Changing a nanobody against threonylcarbamoyl-AMP synthase

The target was threonylcarbamoyl-AMP synthase from Pseudomonas putida, an enzyme that makes a precursor for tRNA modification. The site in question was a patch of helices and loops where acidic side chains lay among aromatic and aliphatic ones. All structures here were computed, and every statement about binding is a prediction from a modelled interface, not a measurement.

Target sequence: MVSSFRVQQAAREIRAGAVIAYPTEAVWGLGCDPWNEDAVYRLLALKSRPVDKGLILIADNIRQFDFLFEDFPEDWIDRMGSTWPGPNTWLVPHQDLLPEWVTGQHDTVALRVSDHPVVRELCALVGPLISTSCNPGGRPAAKTRLRVEQYFHGQLDLVLGGALGGRKNPSVIRNLATGEVVRPG

Starting nanobody: EVQLVESGGGLVKPGGSLRLSCAASGFTSSTYPSAWFRQAPGKEREFVSKIHRSGSTEYADSVKGRFTISRDNAKNSLYLQMNSLRAEDTAVYYCARSYFTSSGRQLIWGQGTLVTVSS

The two are predicted to dock like this:
């Protein structure tokens, strides 16, 4: 169980450049402020992940991504909105409105609006967050707080408690412009 | 400290050509999205051309087929080749580049270079 006070503490830490762990629907997530270059590179180093691969942005509601949607067809907005909040990740043209430490070498950015209460409360306070599985590269995603602690040995600035959601598998990934299912869930 | 400096403007007759340059300094990457804008006397600044991080390009309808944007990553420079110039192309031309801070995306502007198209 996580209190609003602890979520507010996590929000302050994120604004200060923290890299934190938090529960999501299926696995523990690792996240930070996407606009903070140092925080994102610290997160990538913890995962041994190359910046080229890009990262996911997770949010409380679709309006938090409005800055990316300039000149999008209305049916694209409707398509994403019909799947959110929920276990759907959309690959969205970023239009160069996000830094390379978020997008990597891709023309798209992965976006998701979560239905997990901890994620939603946190994102409501800080806006979209970097989201990736809470594990070093090559290791299984963490499904327990204990595994998070084992993987990172106090290297994280905060581990925000809470239960995982009831999902067994990661979100489905779809390309917004083409409709292609990139990962079936 | 990031900075953009335009050059290559001048007086040219209708139908002529000019090549504008924009030198960037202080940026950590030479592949940041970059653009050209222009502002004619008494008018608002308007979009001319953009080159994306990927290298793909966009043009305002009024300049398509006449202007070509390019960049040289090794020299950290942006270019605009302007052909078949017309009187309505008379303006101060500005380069712009995205720059990301903890406050979000910021657009950095150069000081501008004047292009005058006149007989």
């Amino acid at each position: 169980m996580v209190s609003s006070f602890r979520v507010q503490q996590a929000a302050r830490e994120i604004r200060a450049g923290a890299v934190i762990a938090y529960p999501t629907e299926a696995v523990w997530g690792l996240g930070c402020d996407p606009w903070n270059e140092d925080a994102v590179y610290r997160l990538l180093a913890l995962k041994s992940r190359p910046v080229d691969k890009g990262l996911i942005l997770i949010a409380d509601n679709i309006r938090q991504f409005d800055f990316l949607f300039e000149d999008f067809p209305e049916d694209w907005i409707d398509r994403m909105g019909s799947t959110w909040p929920g276990p759907n990740t959309w690959l969205v043209p970023h239009q160069d409105l996000l830094p390379e430490w978020v997008t990597g070498q891709h023309d798209t950015v992965a976006l998701r609006v979560s239905d997990h209460p901890v994620v939603r409360e946190l994102c409501a306070l800080v806006g979209p967050l970097i989201s990736t599985s809470c594990n070093p590269g090559g290791r299984p995603a963490a499904k327990t707080r204990l595994r998070v602690e084992q993987y990172f040995h106090g290297q994280l600035d905060l581990v925000l408690g809470g239960a995982l959601g009831g999902r067994k598998n990661p979100s489905v990934i779809r390309n917004l412009a083409t409709g292609e299912v990139v990962r079936p869930g | 400290e990031v900075q953009l400096v335009e050059s290559g403007g001048g007086l040219v007759k209708p139908g002529g050509s000019l090549r504008l340059s924009c030198a960037a300094s202080g940026f950590t990457s030479s592949t940041y999205p970059s653009a050209w804008f222009r502002q004619a006397p008494g008018k608002e600044r308007e979009f001319v051309s953009k080159i994306h991080r990927s290298g793909s390009t966009e043009y305002a309808d009024s300049v398509k087929g006449r202007f070509t944007i390019s960049r040289d990553n090794a020299k950290n420079s942006l270019y605009l080749q302007m052909n078949s110039l017309r009187a309505e192309d008379t303006a101060v031309y500005y380069c712009a580049r995205s720059y990301f801070t903890s406050s979000g995306r910021q657009l950095i502007w150069g000081q501008g270079t004047l292009v005058t198209v006149s007989s």

Residues are numbered sequentially along each chain, not by an antibody scheme. Each step was made on the best design so far, the incumbent, and compared with it. The first incumbent was the starting nanobody, which could not be placed reliably on the target.

Step 1 combined Y32I in CDR1, H52R and S54R in CDR2, and G104I in CDR3, and the modelled interaction probably got weaker. Extra arginines might seem suited to an acidic surface, but neither design settled into a trustworthy pose, so no contact could explain the result. The changes were dropped.

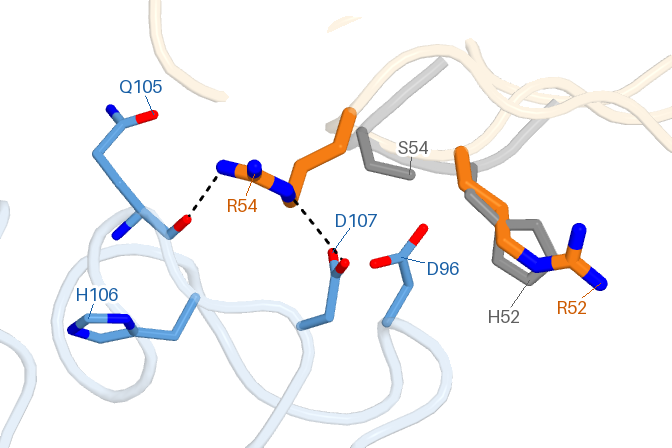
S54R and H52R are shown with target Asp96, Gln105, His106 and Asp107, with old side chains in gray, new ones in orange and target residues in blue. Here and below, any dashes link polar atoms that lie close in one sampled model; the text follows the consensus of the predictions, so the two can differ.

Step 2 made the single CDR1 change T31H, and predicted affinity stayed about the same. Exchanging a small hydroxyl side chain for an imidazole ring left the nanobody's placement uncertain, and the starting design remained the incumbent.

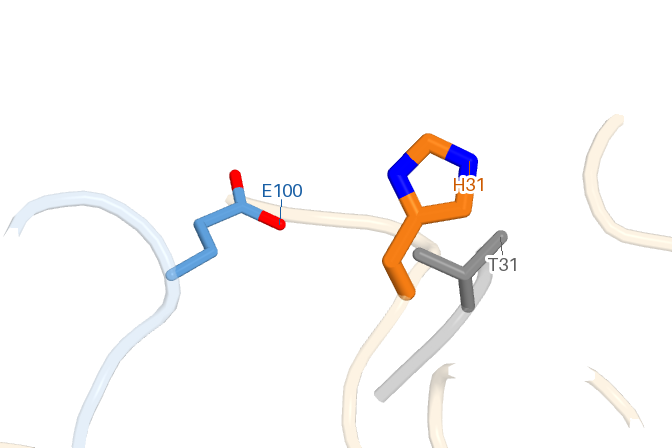
T31H is shown with target Glu100.

In step 3, H52S, R53F, F100Y and R105K together underperformed in silico. With changes spread over CDR2 and CDR3 and still no dependable pose, the loss could not be assigned to any one of them. The set was discarded.

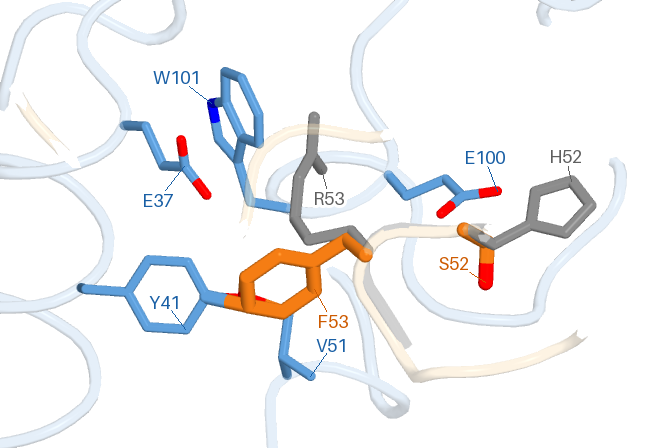
R53F and H52S are shown with target Glu37, Tyr41, Val51, Glu100 and Trp101, with the old binder laid onto the new pose.

Step 4 tried F100Y alone, which was predicted to impair binding. The change only added a hydroxyl to a CDR3 ring. Such a group is costly to bury without a partner, but the geometry was too uncertain to say whether that happened here. The incumbent kept its phenylalanine.

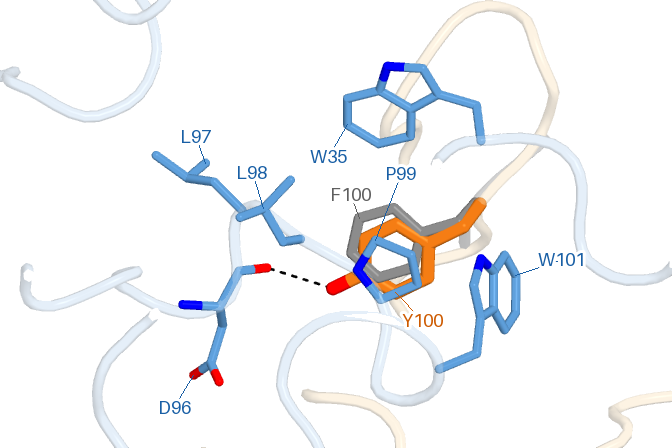
F100Y is shown with target Trp35, Asp96, Leu97, Leu98, Pro99 and Trp101.

Step 5 introduced Y32H, R53Y, T101E and R105Y, and predicted affinity decreased. Removing two arginines and adding a glutamate made the nanobody more negative, which might have been unwelcome near an acidic site, though there was no credible pose to check that against. None of the changes was kept.

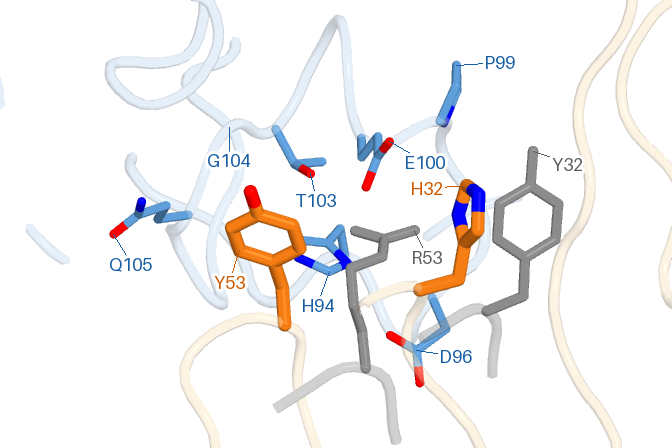
R53Y and Y32H are shown with target His94, Asp96, Pro99, Glu100 and Gln105.

Step 6, K50D, left the modelled interaction essentially unchanged. Although this reversed a charge in CDR2, the new aspartate made no consistent contact with the target. Lysine stayed at the position.

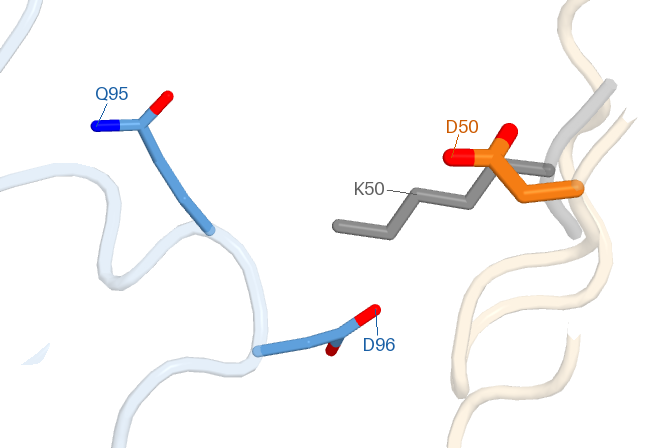
K50D is shown with target Gln95 and Asp96.

Step 7 brought together H52S, F100Y and S102R, and the design outperformed the incumbent in silico. There was now a defined interface to read. The nanobody's Tyr100 lay against target Trp35, Leu97, Leu98 and Pro99 and hydrogen-bonded to the backbone of Asp96, a setting suited to a greasy ring with a polar tip. Its Arg102 formed a salt bridge with target Asp33, rested against Trp35 and hydrogen-bonded to the backbone of Val126. Its Ser52 only grazed target Asp96.

F100Y alone had lowered predicted affinity, so I would infer that the tyrosine depended on its companions, perhaps on the arginine holding CDR3 in place. This step could not separate their contributions, and all three changes were carried forward.

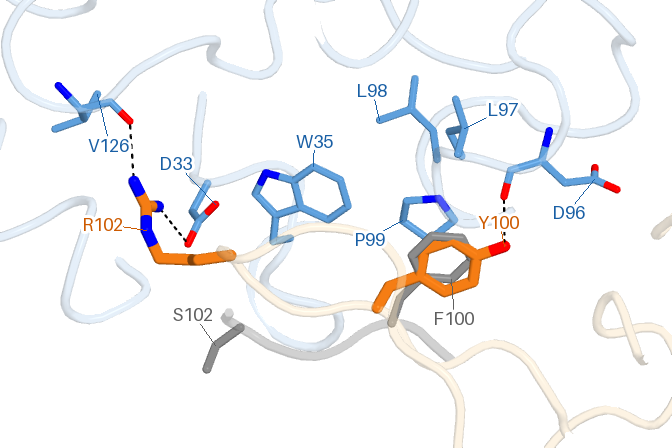
F100Y and S102R are shown with target Asp33, Trp35, Asp96, Leu97, Leu98, Pro99 and Val126.

With T31Y in step 8, the modelled interaction got stronger. The threonine had scarcely reached target Glu100, whereas the tyrosine lay against both Glu100 and Trp101, so the larger ring plausibly helped by covering more surface. The pose also moved. The nanobody's Ser52 gained a hydrogen bond to target Asp107, its Arg53 left target Asp96 for His94 and Gln105, and its Pro33 lost contact with Asp96. T31Y joined the incumbent.

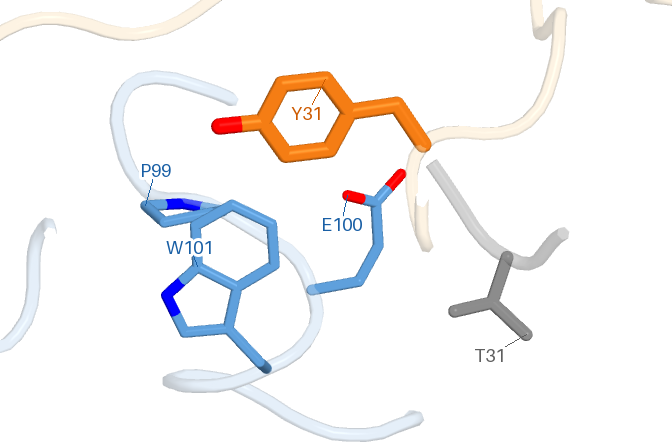
T31Y is shown with target Pro99, Glu100 and Trp101, with the old binder superimposed on the new pose.

Step 9 changed the same position again, Y31H, with no appreciable effect on predicted affinity. The histidine merely brushed target Glu100, and the pose shifted so that the CDR2 contacts gained in step 8 disappeared. In exchange, the nanobody's Pro33 and Arg53 returned to target Asp96, and its Ser29 hydrogen-bonded to target Glu100. The two arrangements seemed to be worth about the same, and the tyrosine was retained.

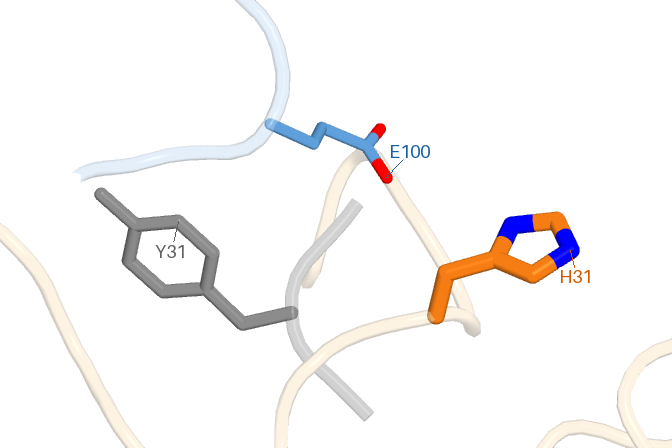
Y31H is shown with target Glu100, with the old binder laid onto the new pose.

Step 10 combined S29H, S52Y and S98N, and was predicted to impair binding. The nanobody's His29 reached target Glu37 and Tyr41, where serine had made no lasting contact, and its Asn98 preserved a hydrogen bond to target Asp96. Its Tyr52, however, lost serine's hydrogen bond to target Asp107, and the backbone of neighbouring Arg53 let go of that aspartate too. A bulky ring may have fitted this polar spot poorly, although contacts also came and went elsewhere and no change was isolated. The incumbent stood.

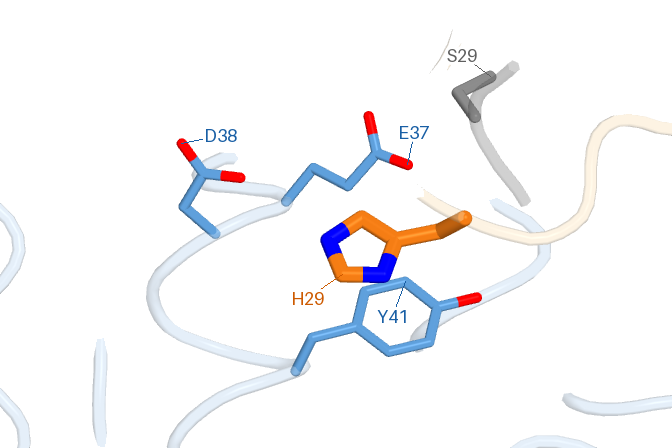
S29H is shown with target Glu37, Asp38 and Tyr41, with the old binder overlaid on the new pose.

Step 11 was P33S, and predicted affinity increased sharply. The CDR1 proline had no stable contact in the incumbent, while serine hydrogen-bonded to target Asp96. A small hydroxyl is a good partner for a carboxylate, and removing proline also frees the backbone, so both effects may have contributed. Elsewhere, the nanobody's Ser29, Tyr31 and Tyr100 gained packing against target Glu100, Val51 and Trp101, respectively. The gain came even though its Tyr100 left target Leu97 and its Arg102 lost the Asp33 salt bridge and the contact with Trp35. P33S was carried forward.

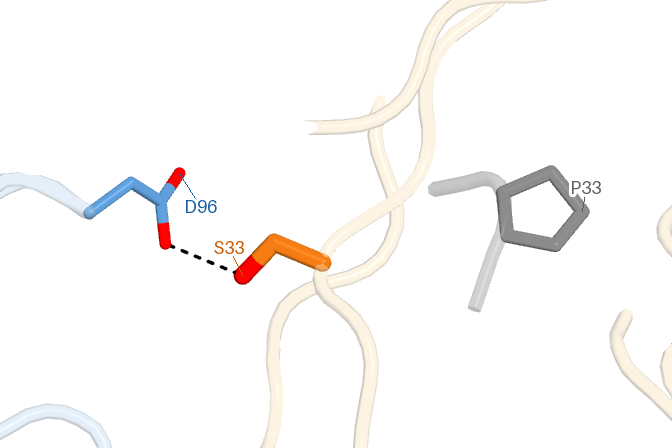
P33S is shown with target Asp96, with the old binder laid onto the new pose.

Step 12 repeated Y31H on this new background, and the modelled interaction got weaker. The tyrosine had by now been lying across target Val51, Asp52 and Gln105, and the smaller histidine kept only Gln105. The nanobody's Tyr32 also came off target Glu100, and its Tyr100 off target Trp35, although its Arg102 regained the salt bridge to Asp33. Lost packing was the likely cost of a change that had been neutral in step 9. It was not adopted.

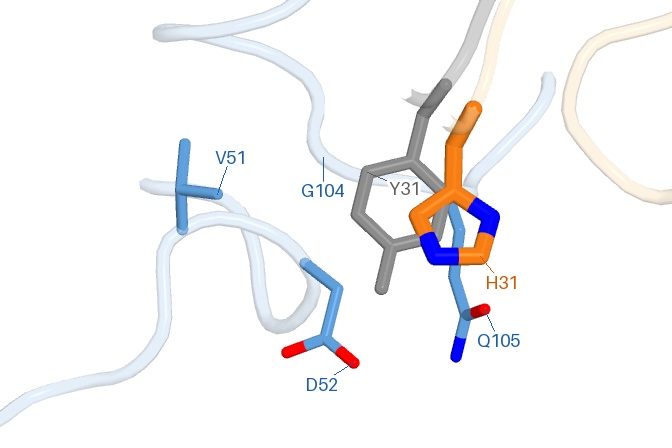
Y31H is shown with target Val51, Asp52, Gly104 and Gln105.

Step 13 made Y31H alongside S29F, Y32W and R53F, and the combination was predicted to improve binding. The pose shifted, and the nanobody's His31 now hydrogen-bonded to target Glu37 and packed against it and Tyr41, away from the tyrosine's former patch. Its Trp32 met target Trp101, where Tyr32 had rested on Glu100. Its Phe53 lay against target Val51, Glu100 and Gly104, giving up the arginine's polar network, including a salt bridge to Asp96 and hydrogen bonds to Thr103 and the Leu98 backbone.

The nanobody's Ser33 switched from target Asp96 to Glu100, bonding through both side chain and backbone, while its Phe29 lost serine's contact with Glu100 and found no regular partner. Since histidine at position 31 had never helped alone, the benefit probably came from the other changes or from the rearrangement as a whole. All four were kept.

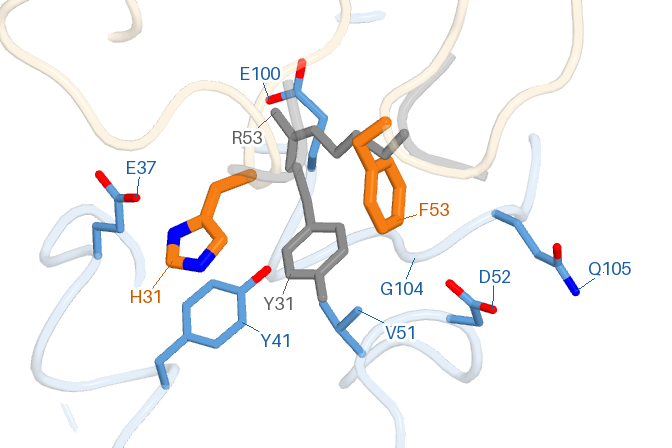
R53F and Y31H are shown with target Glu37, Tyr41, Val51, Asp52, Glu100, Gly104 and Gln105, with the old binder superimposed on the new pose.

Step 14 tried R102V, and predicted affinity decreased steeply. In the incumbent, the arginine had paired with target Asp33, leaned on Trp35 and hydrogen-bonded to the Val126 backbone. Valine has neither the reach, the charge nor the side-chain donors for that, and the nanobody could no longer be placed with confidence. This suggested that the arginine anchored this pose, although step 11 had shown that its salt bridge was not needed in every arrangement. The change was rejected.

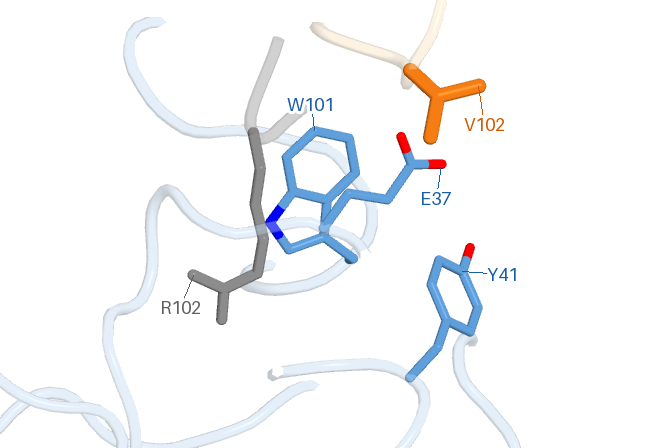
R102V is shown with target Glu37, Tyr41 and Trp101, with the old binder laid onto the new pose.

The best design overall was the one from step 13, which differed from the start by S29F, T31H, Y32W, P33S, H52S, R53F, F100Y and S102R. It far outperformed the starting nanobody in silico and had a confidently modelled interface.

Final nanobody: EVQLVESGGGLVKPGGSLRLSCAASGFTFSHWSSAWFRQAPGKEREFVSKISFSGSTEYADSVKGRFTISRDNAKNSLYLQMNSLRAEDTAVYYCARSYYTRSGRQLIWGQGTLVTVSS

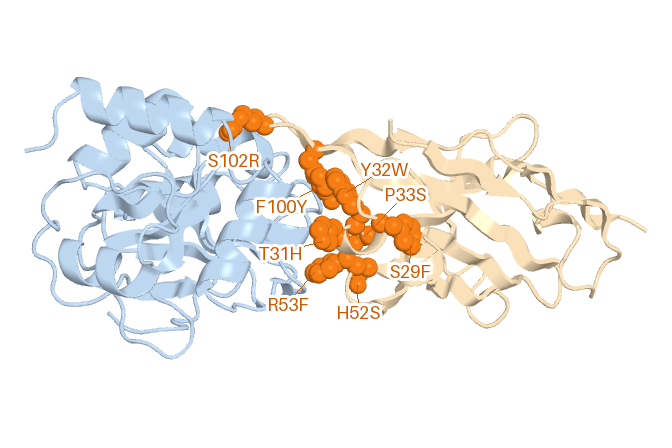
The whole final complex is shown with the target in pale blue, the binder in pale orange and the side chains that differ from the start as orange spheres.

What the predictions favored against this target was a binder that paired polar groups with its carboxylates and laid aromatic rings on the surface between them. In CDR3, that meant arginine at 102, reaching target Asp33, Trp35 and Val126, and tyrosine at 100, lying along target Leu97 to Glu100. In CDR1, it meant a small hydrogen-bonding residue at 33, facing target Asp96 or Glu100. Single changes gave the strongest support to the nanobody's Arg102 and Ser33. The predictions also favored rings at 31, 32 and 53, against target Tyr41, Trp101 and Val51 respectively, though the final choices there were supported only as a group. Around these, the nanobody's Lys50 and Arg105 engaged target Asp96, and its Thr101 backbone bonded to target Trp35.

The predictions argued against a short hydrophobic residue at 102, proline at 33 and, more tentatively, a bulky residue at 52. They also warned against judging a side chain apart from its neighbours, since F100Y and Y31H each lowered predicted affinity when tried alone on one background, yet both belonged to the best design.